# Mutating an antibody Fv against an Acinetobacter J domain-containing protein

The target is a J domain-containing protein from the Acinetobacter calcoaceticus/baumannii complex.

Target sequence: MNTFINYYEILHVSQDAPVEIIRLAYKGLAQKYHPDRYQGNDANEKMQLINEALEVLTNENKRKDFDLKWLCCTKRDCSKFCVST

Starting Fv, numbered sequentially along each chain: VH: DVQLQESGPSLVKPSQTLSLTCSVTGDSVTSDSWSWIRKFPGNRLEYMGFVRKNGTVTYNPSLKSRISITRDTSKNQYYLDLNSVTTEDTATYYCANAGGGYWGQGTLVTVSA VL: DIVLTQSPATLSVTPGNSVSLSCRASQSVLLQLHWYQQKSHESPRLLIKYVDILLSGIPSRFSGSGSGTDFTLSINSVETEDFGMYFCQQTFNFPYTFGGGTKLEIK

Here is the predicted structure of the unmutated complex.
Amino acid sequence: MNTFINYYEILHVSQDAPVEIIRLAYKGLAQKYHPDRYQGNDANEKMQLINEALEVLTNENKRKDFDLKWLCCTKRDCSKFCVST
Amino acid sequence: DVQLQESGPSLVKPSQTLSLTCSVTGDSVTSDSWSWIRKFPGNRLEYMGFVRKNGTVTYNPSLKSRISITRDTSKNQYYLDLNSVTTEDTATYYCANAGGGYWGQGTLVTVSA
Amino acid sequence: DIVLTQSPATLSVTPGNSVSLSCRASQSVLLQLHWYQQKSHESPRLLIKYVDILLSGIPSRFSGSGSGTDFTLSINSVETEDFGMYFCQQTFNFPYTFGGGTKLEIK
Repeated sequence: MNTFINYYEILHVSQDAPVEIIRLAYKGLAQKYHPDRYQGNDANEKMQLINEALEVLTNENKRKDFDLKWLCCTKRDCSKFCVST
Repeated sequence: DVQLQESGPSLVKPSQTLSLTCSVTGDSVTSDSWSWIRKFPGNRLEYMGFVRKNGTVTYNPSLKSRISITRDTSKNQYYLDLNSVTTEDTATYYCANAGGGYWGQGTLVTVSA
Repeated sequence: DIVLTQSPATLSVTPGNSVSLSCRASQSVLLQLHWYQQKSHESPRLLIKYVDILLSGIPSRFSGSGSGTDFTLSINSVETEDFGMYFCQQTFNFPYTFGGGTKLEIK
């Protein structure tokens, strides 16, 4: 089972998205899934995922580390290295 | 086009229940989430709680045993009940939508013997 | 509860000059930081959502910046209608909390 979480897919942005686009996507999803408006049982899970995606993808060093895992997991050439260490 | 207006008593005695009504026009009370917010003397704002579109509520833990927020869809209104008030509950009370774009005018409630 | 500390408590400015108001959170609120204006005898008015999104009808001289724990509201070329109280609010964790406010007044 592959347990890799693709934060670009969580935020509906491309891997090469500029930080300002990542922030804009976060704001849109946060408004949609905020507990004061969103009725689903998974509201906390959705908010946790978009919060994690923002923290990783807007930090230069964390994003670089994530992109190595992303390249490995999405290109399949390095699929054995997609498991978190 | 959305308008909110608070109504209720301006003076409440200690230990009684403070009851306020917010009348909503220009939108349905079931189309948004609605909150109560109060401003104490000295400019401190406190978020009291809100009711969601589906009728579920969330209350500030500092008030949870004393607060109730309800709504009446037929009157297009929602309500605040705050039990066992003390003089420390003296504040201006606002109704607002949860997103913060629409606020009532506010109503000053004084708790005094 | 997340504490929001606003500074300065009072800011005196001559109209036409620019100012910056600070809001610092006791823990990260990511981008869930909003700014309100309240003039005497009025209800709070939402100016900016999510750090830097101006609401419709808010003059472009208002802007916001920051993330995490440190946020700034900037007013370029203050006008006389801008005087009043300014509050930041976080909606990251319930209960949602407000800062203590900054009073913007004429110098």

Every structure and binding outcome here is a computational prediction, not an experimental measurement.

## H:D32Y

H:D32Y is predicted to improve binding and becomes the current lead. (H: and L: mark the antibody's heavy and light chains; residues without a prefix belong to the target.)

The aspartate in CDR-H1 has no consistent partner, whereas tyrosine rests against D36 in a target loop. Nearby, H:S33 rearranges its hydrogen bonds, H:F50 moves from D36 to P35, and H:R52 loses its bond to P35. Both the added packing and the removal of a negative charge near D36 may help.

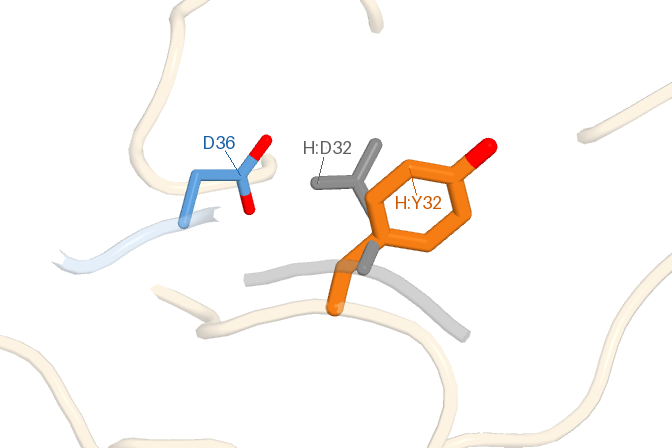
H:D32Y beside D36, with the old side chain in gray, the new one in orange and target residues in blue. Only one of the repeated predictions is pictured each time, with dashes for its possible hydrogen bonds; the text follows the consensus of the predictions, so the two can differ.

## L:D52L

L:D52L brings a large predicted loss. In the current lead, this CDR-L2 aspartate forms a salt bridge with K27 on a target helix. Leucine cannot pair with that charge, and the mutant has no reliably modelled binding position, which suggests the bridge is an important anchor.

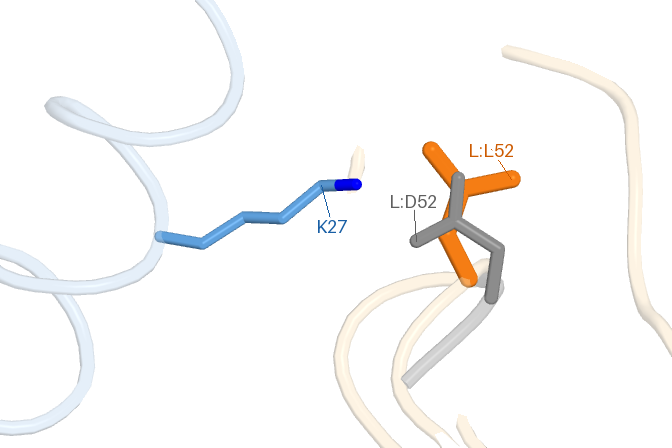
L:D52L overlaid on the current lead's pose, with K27.

## H:G99N

With H:G99N, predicted binding is essentially unchanged, and the mutation is not kept. The CDR-H3 glycine only grazes H34 and D36, and asparagine likewise just brushes D36 and R37. L:Y96 gains contact with H34, while H:S33 and H:N97 lose hydrogen bonds to D36. The added side chain seems to find little to do.

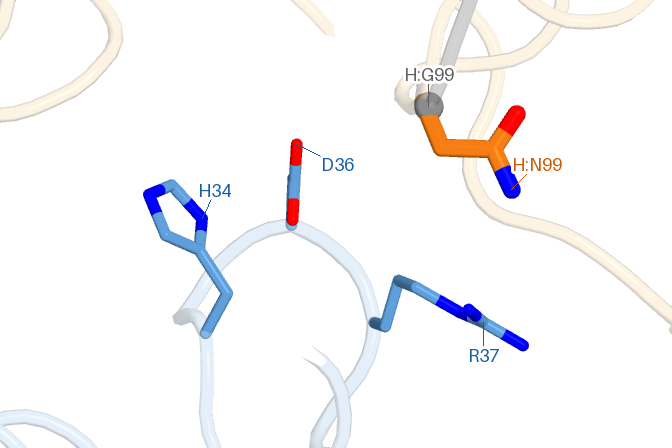
H:G99N with H34, D36 and R37.

## L:Y50R

L:Y50R underperforms badly in silico. The CDR-L2 tyrosine lies across K27, A30 and Q31, and with arginine the complex can no longer be placed with confidence. Trading a flat ring for a flexible, positive side chain probably sacrifices packing and invites repulsion from K27.

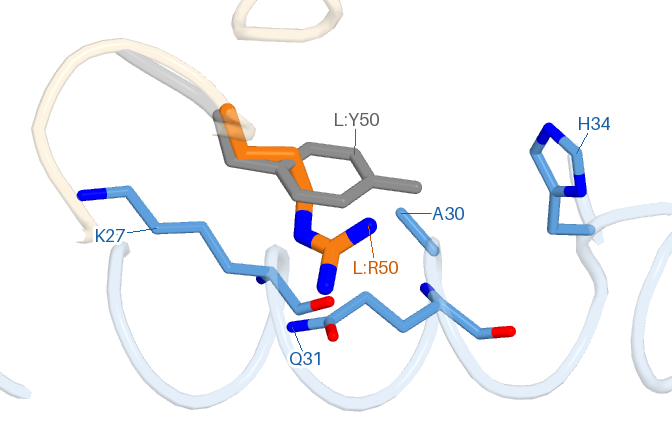
L:Y50R superimposed on the current lead's pose, with K27, A30, Q31 and H34.

## H:N54D and H:A98S

Together, H:N54D and H:A98S are predicted to impair binding. Position H:54 in CDR-H2 keeps its backbone hydrogen bond to Q39, and H:98 in CDR-H3 still sits against D36. Neighboring H:K53, however, loses its own backbone bond to Q39. That may contribute, but the cost cannot be assigned to either mutation alone.

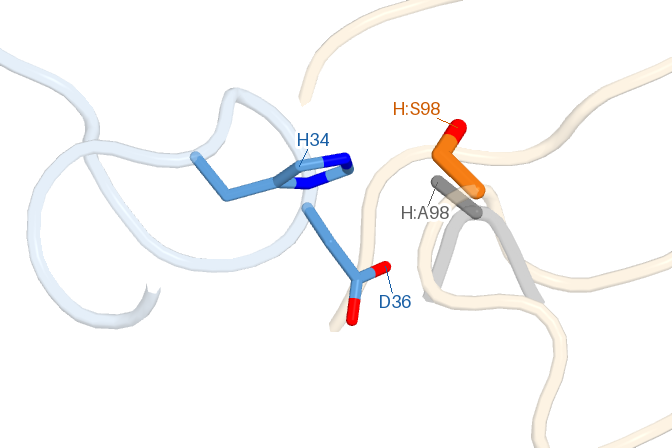
H:A98S with H34 and D36.

## H:Y32I and H:S33T

The pair H:Y32I and H:S33T comes out about level in silico, so the current lead stays. Isoleucine gives up the tyrosine's packing and only skims D36 and R37. Threonine hydrogen-bonds to the backbones of P35 and D36 and also presses on D36. H:A98 gains a backbone bond to D36 as H:K53 loses one to Q39. These gains and losses may cancel.

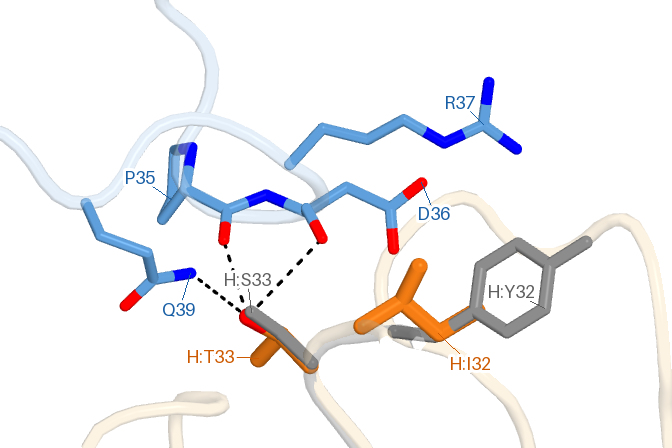
H:Y32I and H:S33T with P35, D36, R37 and Q39.

## L:L30I

Binding is predicted to suffer greatly with L:L30I. The CDR-L1 leucine touches N51, L54 and E55 on a target helix, while isoleucine reaches only N51 and L54. L:L31 also loses K27, although L:F92 picks up N51. Isoleucine is as large and greasy as leucine but branches closer to the backbone, so shape appears to matter here.

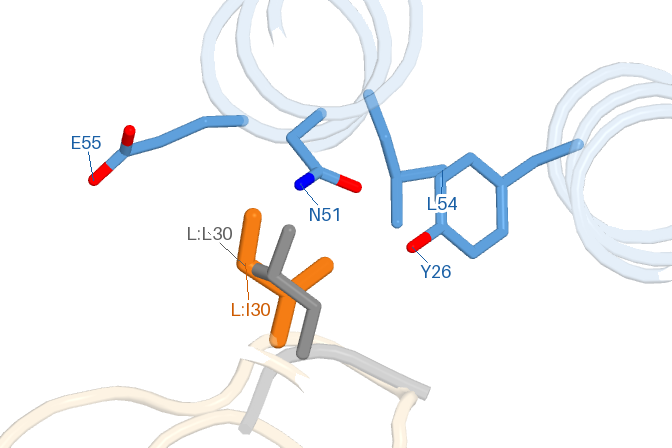
L:L30I with Y26, N51, L54 and E55.

## L:I53M

L:I53M makes no real difference to predicted binding and is set aside. Either side chain at this CDR-L2 position leans on K27. Lysine has a long hydrocarbon stem, which seems to accept both hydrophobic partners about equally.

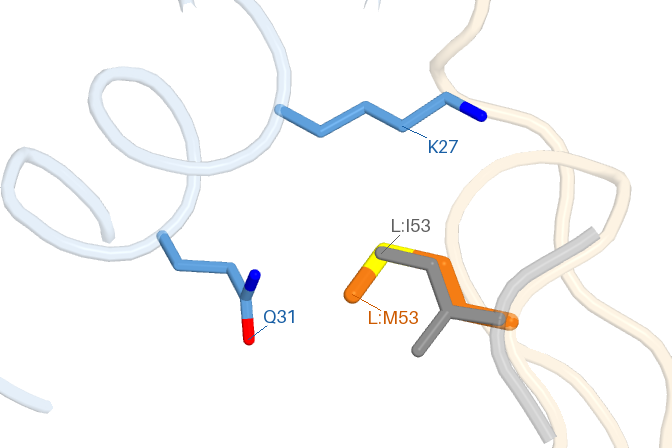
L:I53M with K27 and Q31.

## L:Y50G

A steep predicted loss follows L:Y50G. Glycine removes the side chain that covers K27, A30 and Q31, and no dependable arrangement of the complex emerges. Since this mutation adds no charge, losing the tyrosine appears damaging in itself.

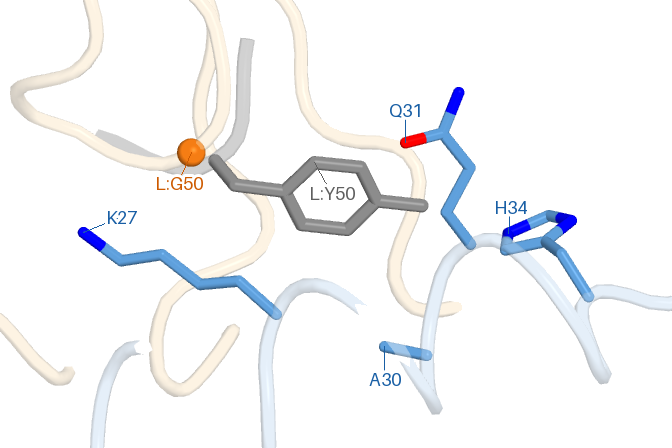
L:Y50G with K27, A30, Q31 and H34.

## L:Q32A

L:Q32A is predicted to impair binding severely. The CDR-L1 glutamine both hydrogen-bonds to Y26 and nestles against it, while short, nonpolar alanine makes no lasting contact. The antibody shifts on the target, and the heavy chain loses backbone bonds from H:S33 to D36 and from H:K53 to Q39. The glutamine therefore seems to help position the whole Fv.

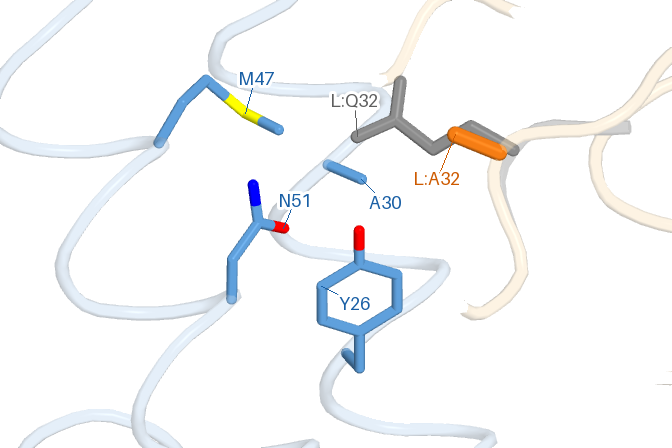
L:Q32A with Y26, A30, M47 and N51.

## H:Y32F and H:S33F

Combining H:Y32F with H:S33F gives a predicted loss. H:F32 no longer holds the tyrosine's contact with D36. H:F33 spreads along the loop from P35 to Q39 but gives up the serine's hydrogen bonds to P35 and D36. The broader coverage may not repay those losses, though either mutation could be responsible.

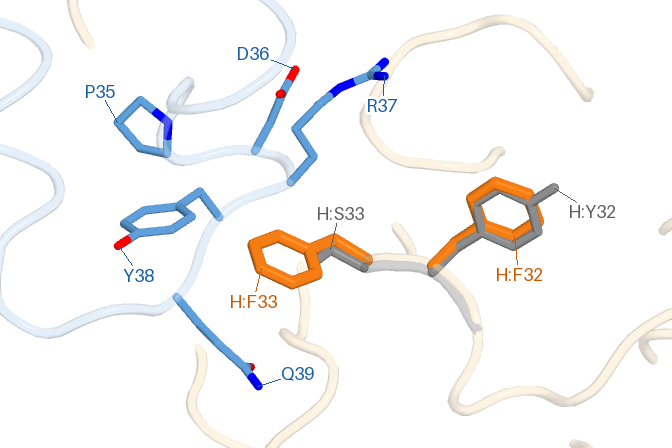
H:Y32F and H:S33F with P35, D36, R37, Y38 and Q39.

## L:L30N

In silico, L:L30N falls far short of the current lead. Asparagine forms a hydrogen bond to N51 and still meets L54, but lacks the leucine's contact with E55. L:F92 again picks up N51. A new hydrogen bond seems a poor exchange for leucine's close nonpolar fit.

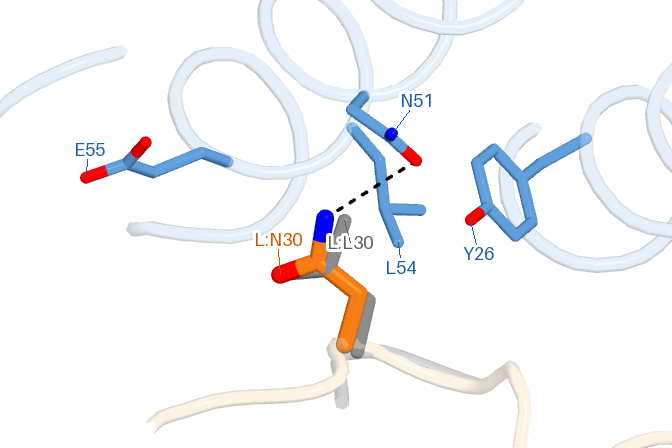
L:L30N with Y26, N51, L54 and E55.

## L:Y50D

L:Y50D is a major predicted loss. Aspartate stays in touch with K27 without forming a salt bridge, and it leaves A30 and Q31 uncovered. L:F92 gains contact with N51. Positive, negative and absent side chains have now all fared poorly here, pointing to the tyrosine's broad surface as what counts.

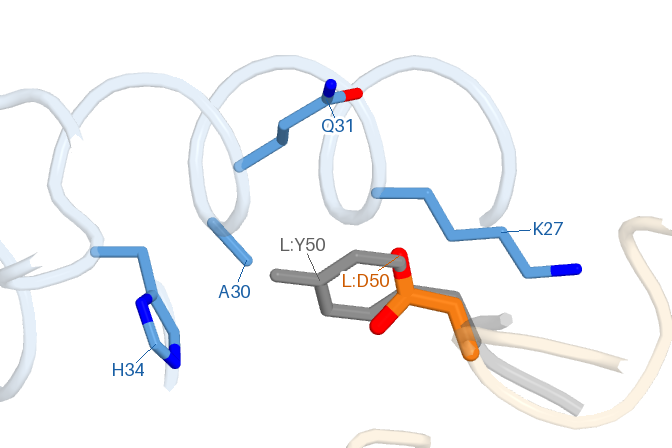
L:Y50D with K27, A30, Q31 and H34.

## L:L31Y

The L:L31Y mutant underperforms by a wide margin in silico. Tyrosine retains the CDR-L1 leucine's packing against R23, Y26, K27 and L54, and even adds a hydrogen bond to R23. The contacts do not explain the result, though the larger ring may fit awkwardly among these helical residues.

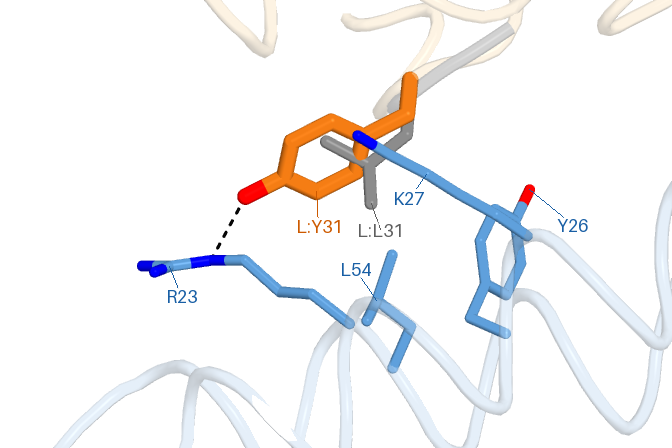
L:L31Y with R23, Y26, K27 and L54.

## H:A98D

H:A98D is predicted to impair binding. Where alanine sits against D36, aspartate puts one negative charge next to another. H:S33 loses its hydrogen bonds to P35 and D36, and H:K53 loses its backbone bond to Q39. Repulsion plausibly loosens the heavy chain's hold along the loop.

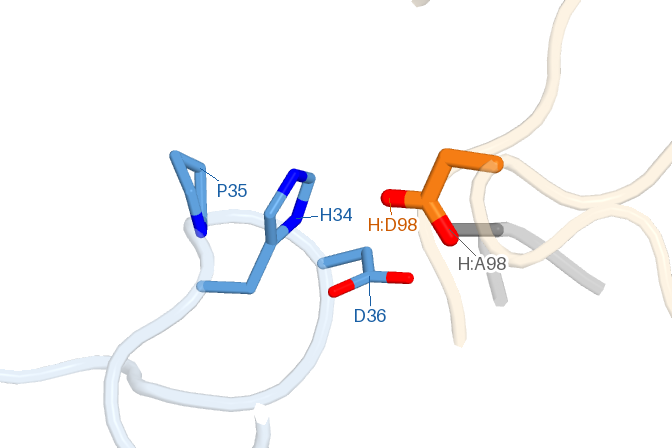
H:A98D with H34, P35 and D36.

## H:K53T

H:K53T outperforms in silico and becomes the current lead, joining H:D32Y. The CDR-H2 lysine packs against Q39 and bonds to it through the backbone. Threonine keeps the packing and makes the hydrogen bond with its side chain. H:Y32 now reaches R37, and H:S33 reworks its bonding to engage the backbone of D36. A short hydroxyl-bearing residue may help the loop settle in this setting.

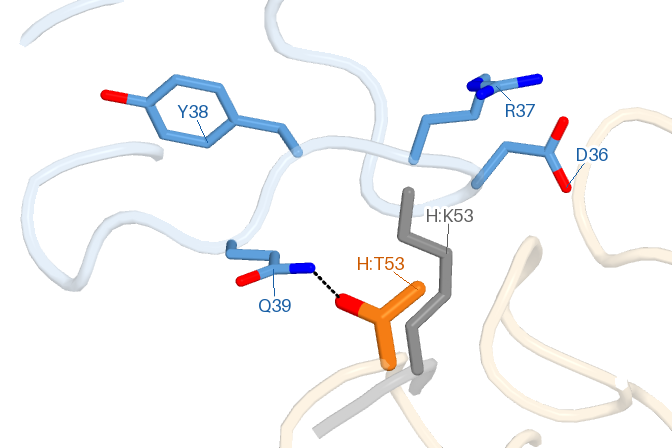
H:K53T with D36, R37, Y38 and Q39.

## H:S33A and H:T53K

H:S33A with H:T53K yields a predicted gain, and this mutant takes over as the current lead. Alanine loses the serine's side-chain hydrogen bonds but tucks against P35 and bonds to D36 through its backbone. The restored lysine touches Q39 without threonine's hydrogen bond. H:Y32 moves from R37 to D36, and H:A98 stops packing on D36.

Because H:K53 is back, this design differs from the earlier H:D32Y lead only by H:S33A. That comparison favors alanine, perhaps because a small nonpolar group suits the proline ring. Alanine with H:T53 remains untested.

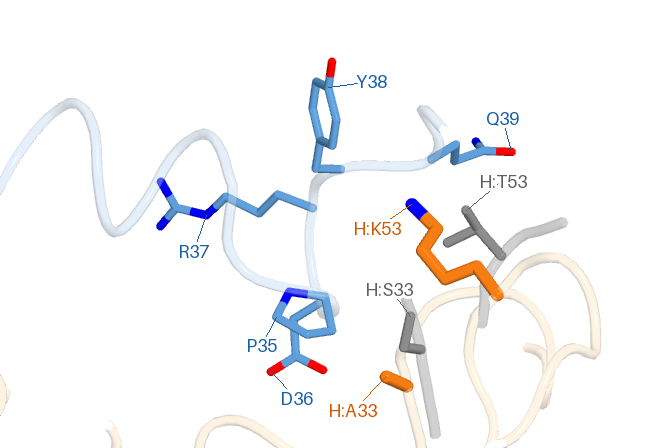
H:S33A and H:T53K with P35, D36, R37, Y38 and Q39.

## H:A33F and L:L30W

Pairing H:A33F with L:L30W is predicted to impair binding sharply. Phenylalanine stretches from D36 to Q39 but loses alanine's P35 contact and backbone bond to D36. Tryptophan adds E55 to the N51 and L54 contacts that leucine makes in this lead.

Elsewhere, H:N54, H:A98 and L:T91 gain contacts, while H:Y32 and H:N97 let go of D36. Either bulky ring could be disruptive, and this mutant cannot separate them.

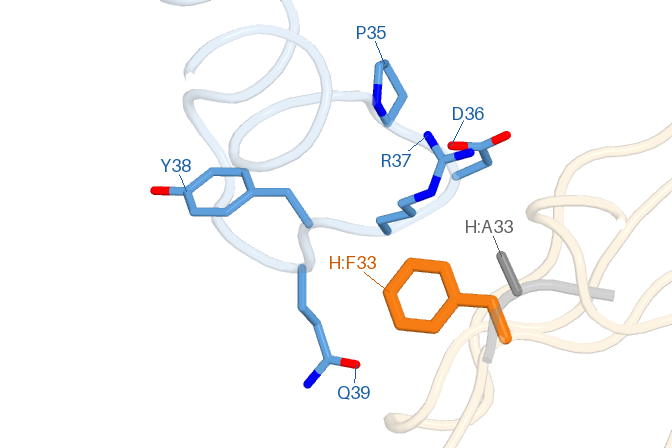
H:A33F with P35, D36, R37, Y38 and Q39.

## The final design

The best design overall carries H:D32Y and H:S33A, with H:K53 restored and the light chain unchanged. It far outperforms the starting Fv in silico, and its interface is modelled with confidence.

Final sequence: VH: DVQLQESGPSLVKPSQTLSLTCSVTGDSVTSYAWSWIRKFPGNRLEYMGFVRKNGTVTYNPSLKSRISITRDTSKNQYYLDLNSVTTEDTATYYCANAGGGYWGQGTLVTVSA VL: DIVLTQSPATLSVTPGNSVSLSCRASQSVLLQLHWYQQKSHESPRLLIKYVDILLSGIPSRFSGSGSGTDFTLSINSVETEDFGMYFCQQTFNFPYTFGGGTKLEIK

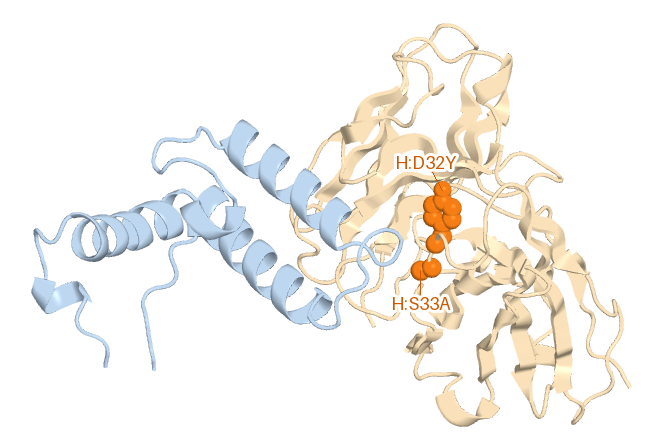
The final complex, with the target in pale blue, the antibody in pale orange and side chains that differ from the start as orange spheres.

## What the target wants from a binder

On the target's helices, the predictions favor the original light-chain residues. They call for leucine at L:30 against N51 and L54, leucine at L:31 against R23, Y26, K27 and L54, and glutamine at L:32 bonding to Y26. Around K27, they favor tyrosine lying across the helix at L:50 and aspartate forming a salt bridge at L:52. L:53 is more forgiving, accepting isoleucine or methionine.

Along the P35 to Q39 loop, the predictions favor tyrosine at H:32 against D36 and a small residue at H:33, with alanine against P35 doing best. H:N97 and the backbones of H:A98 and H:G99 hydrogen-bond to D36, while lysine or threonine at H:53 can meet Q39.

The predictions argue against negative charge near D36, removing the salt bridge to K27, and replacing L:Y50 with a charged or tiny residue. Phenylalanine at H:33 is also suspect, though it appears only in paired mutations. Above all, they discourage reshaping the CDR-L1 leucines, even for an extra hydrogen bond.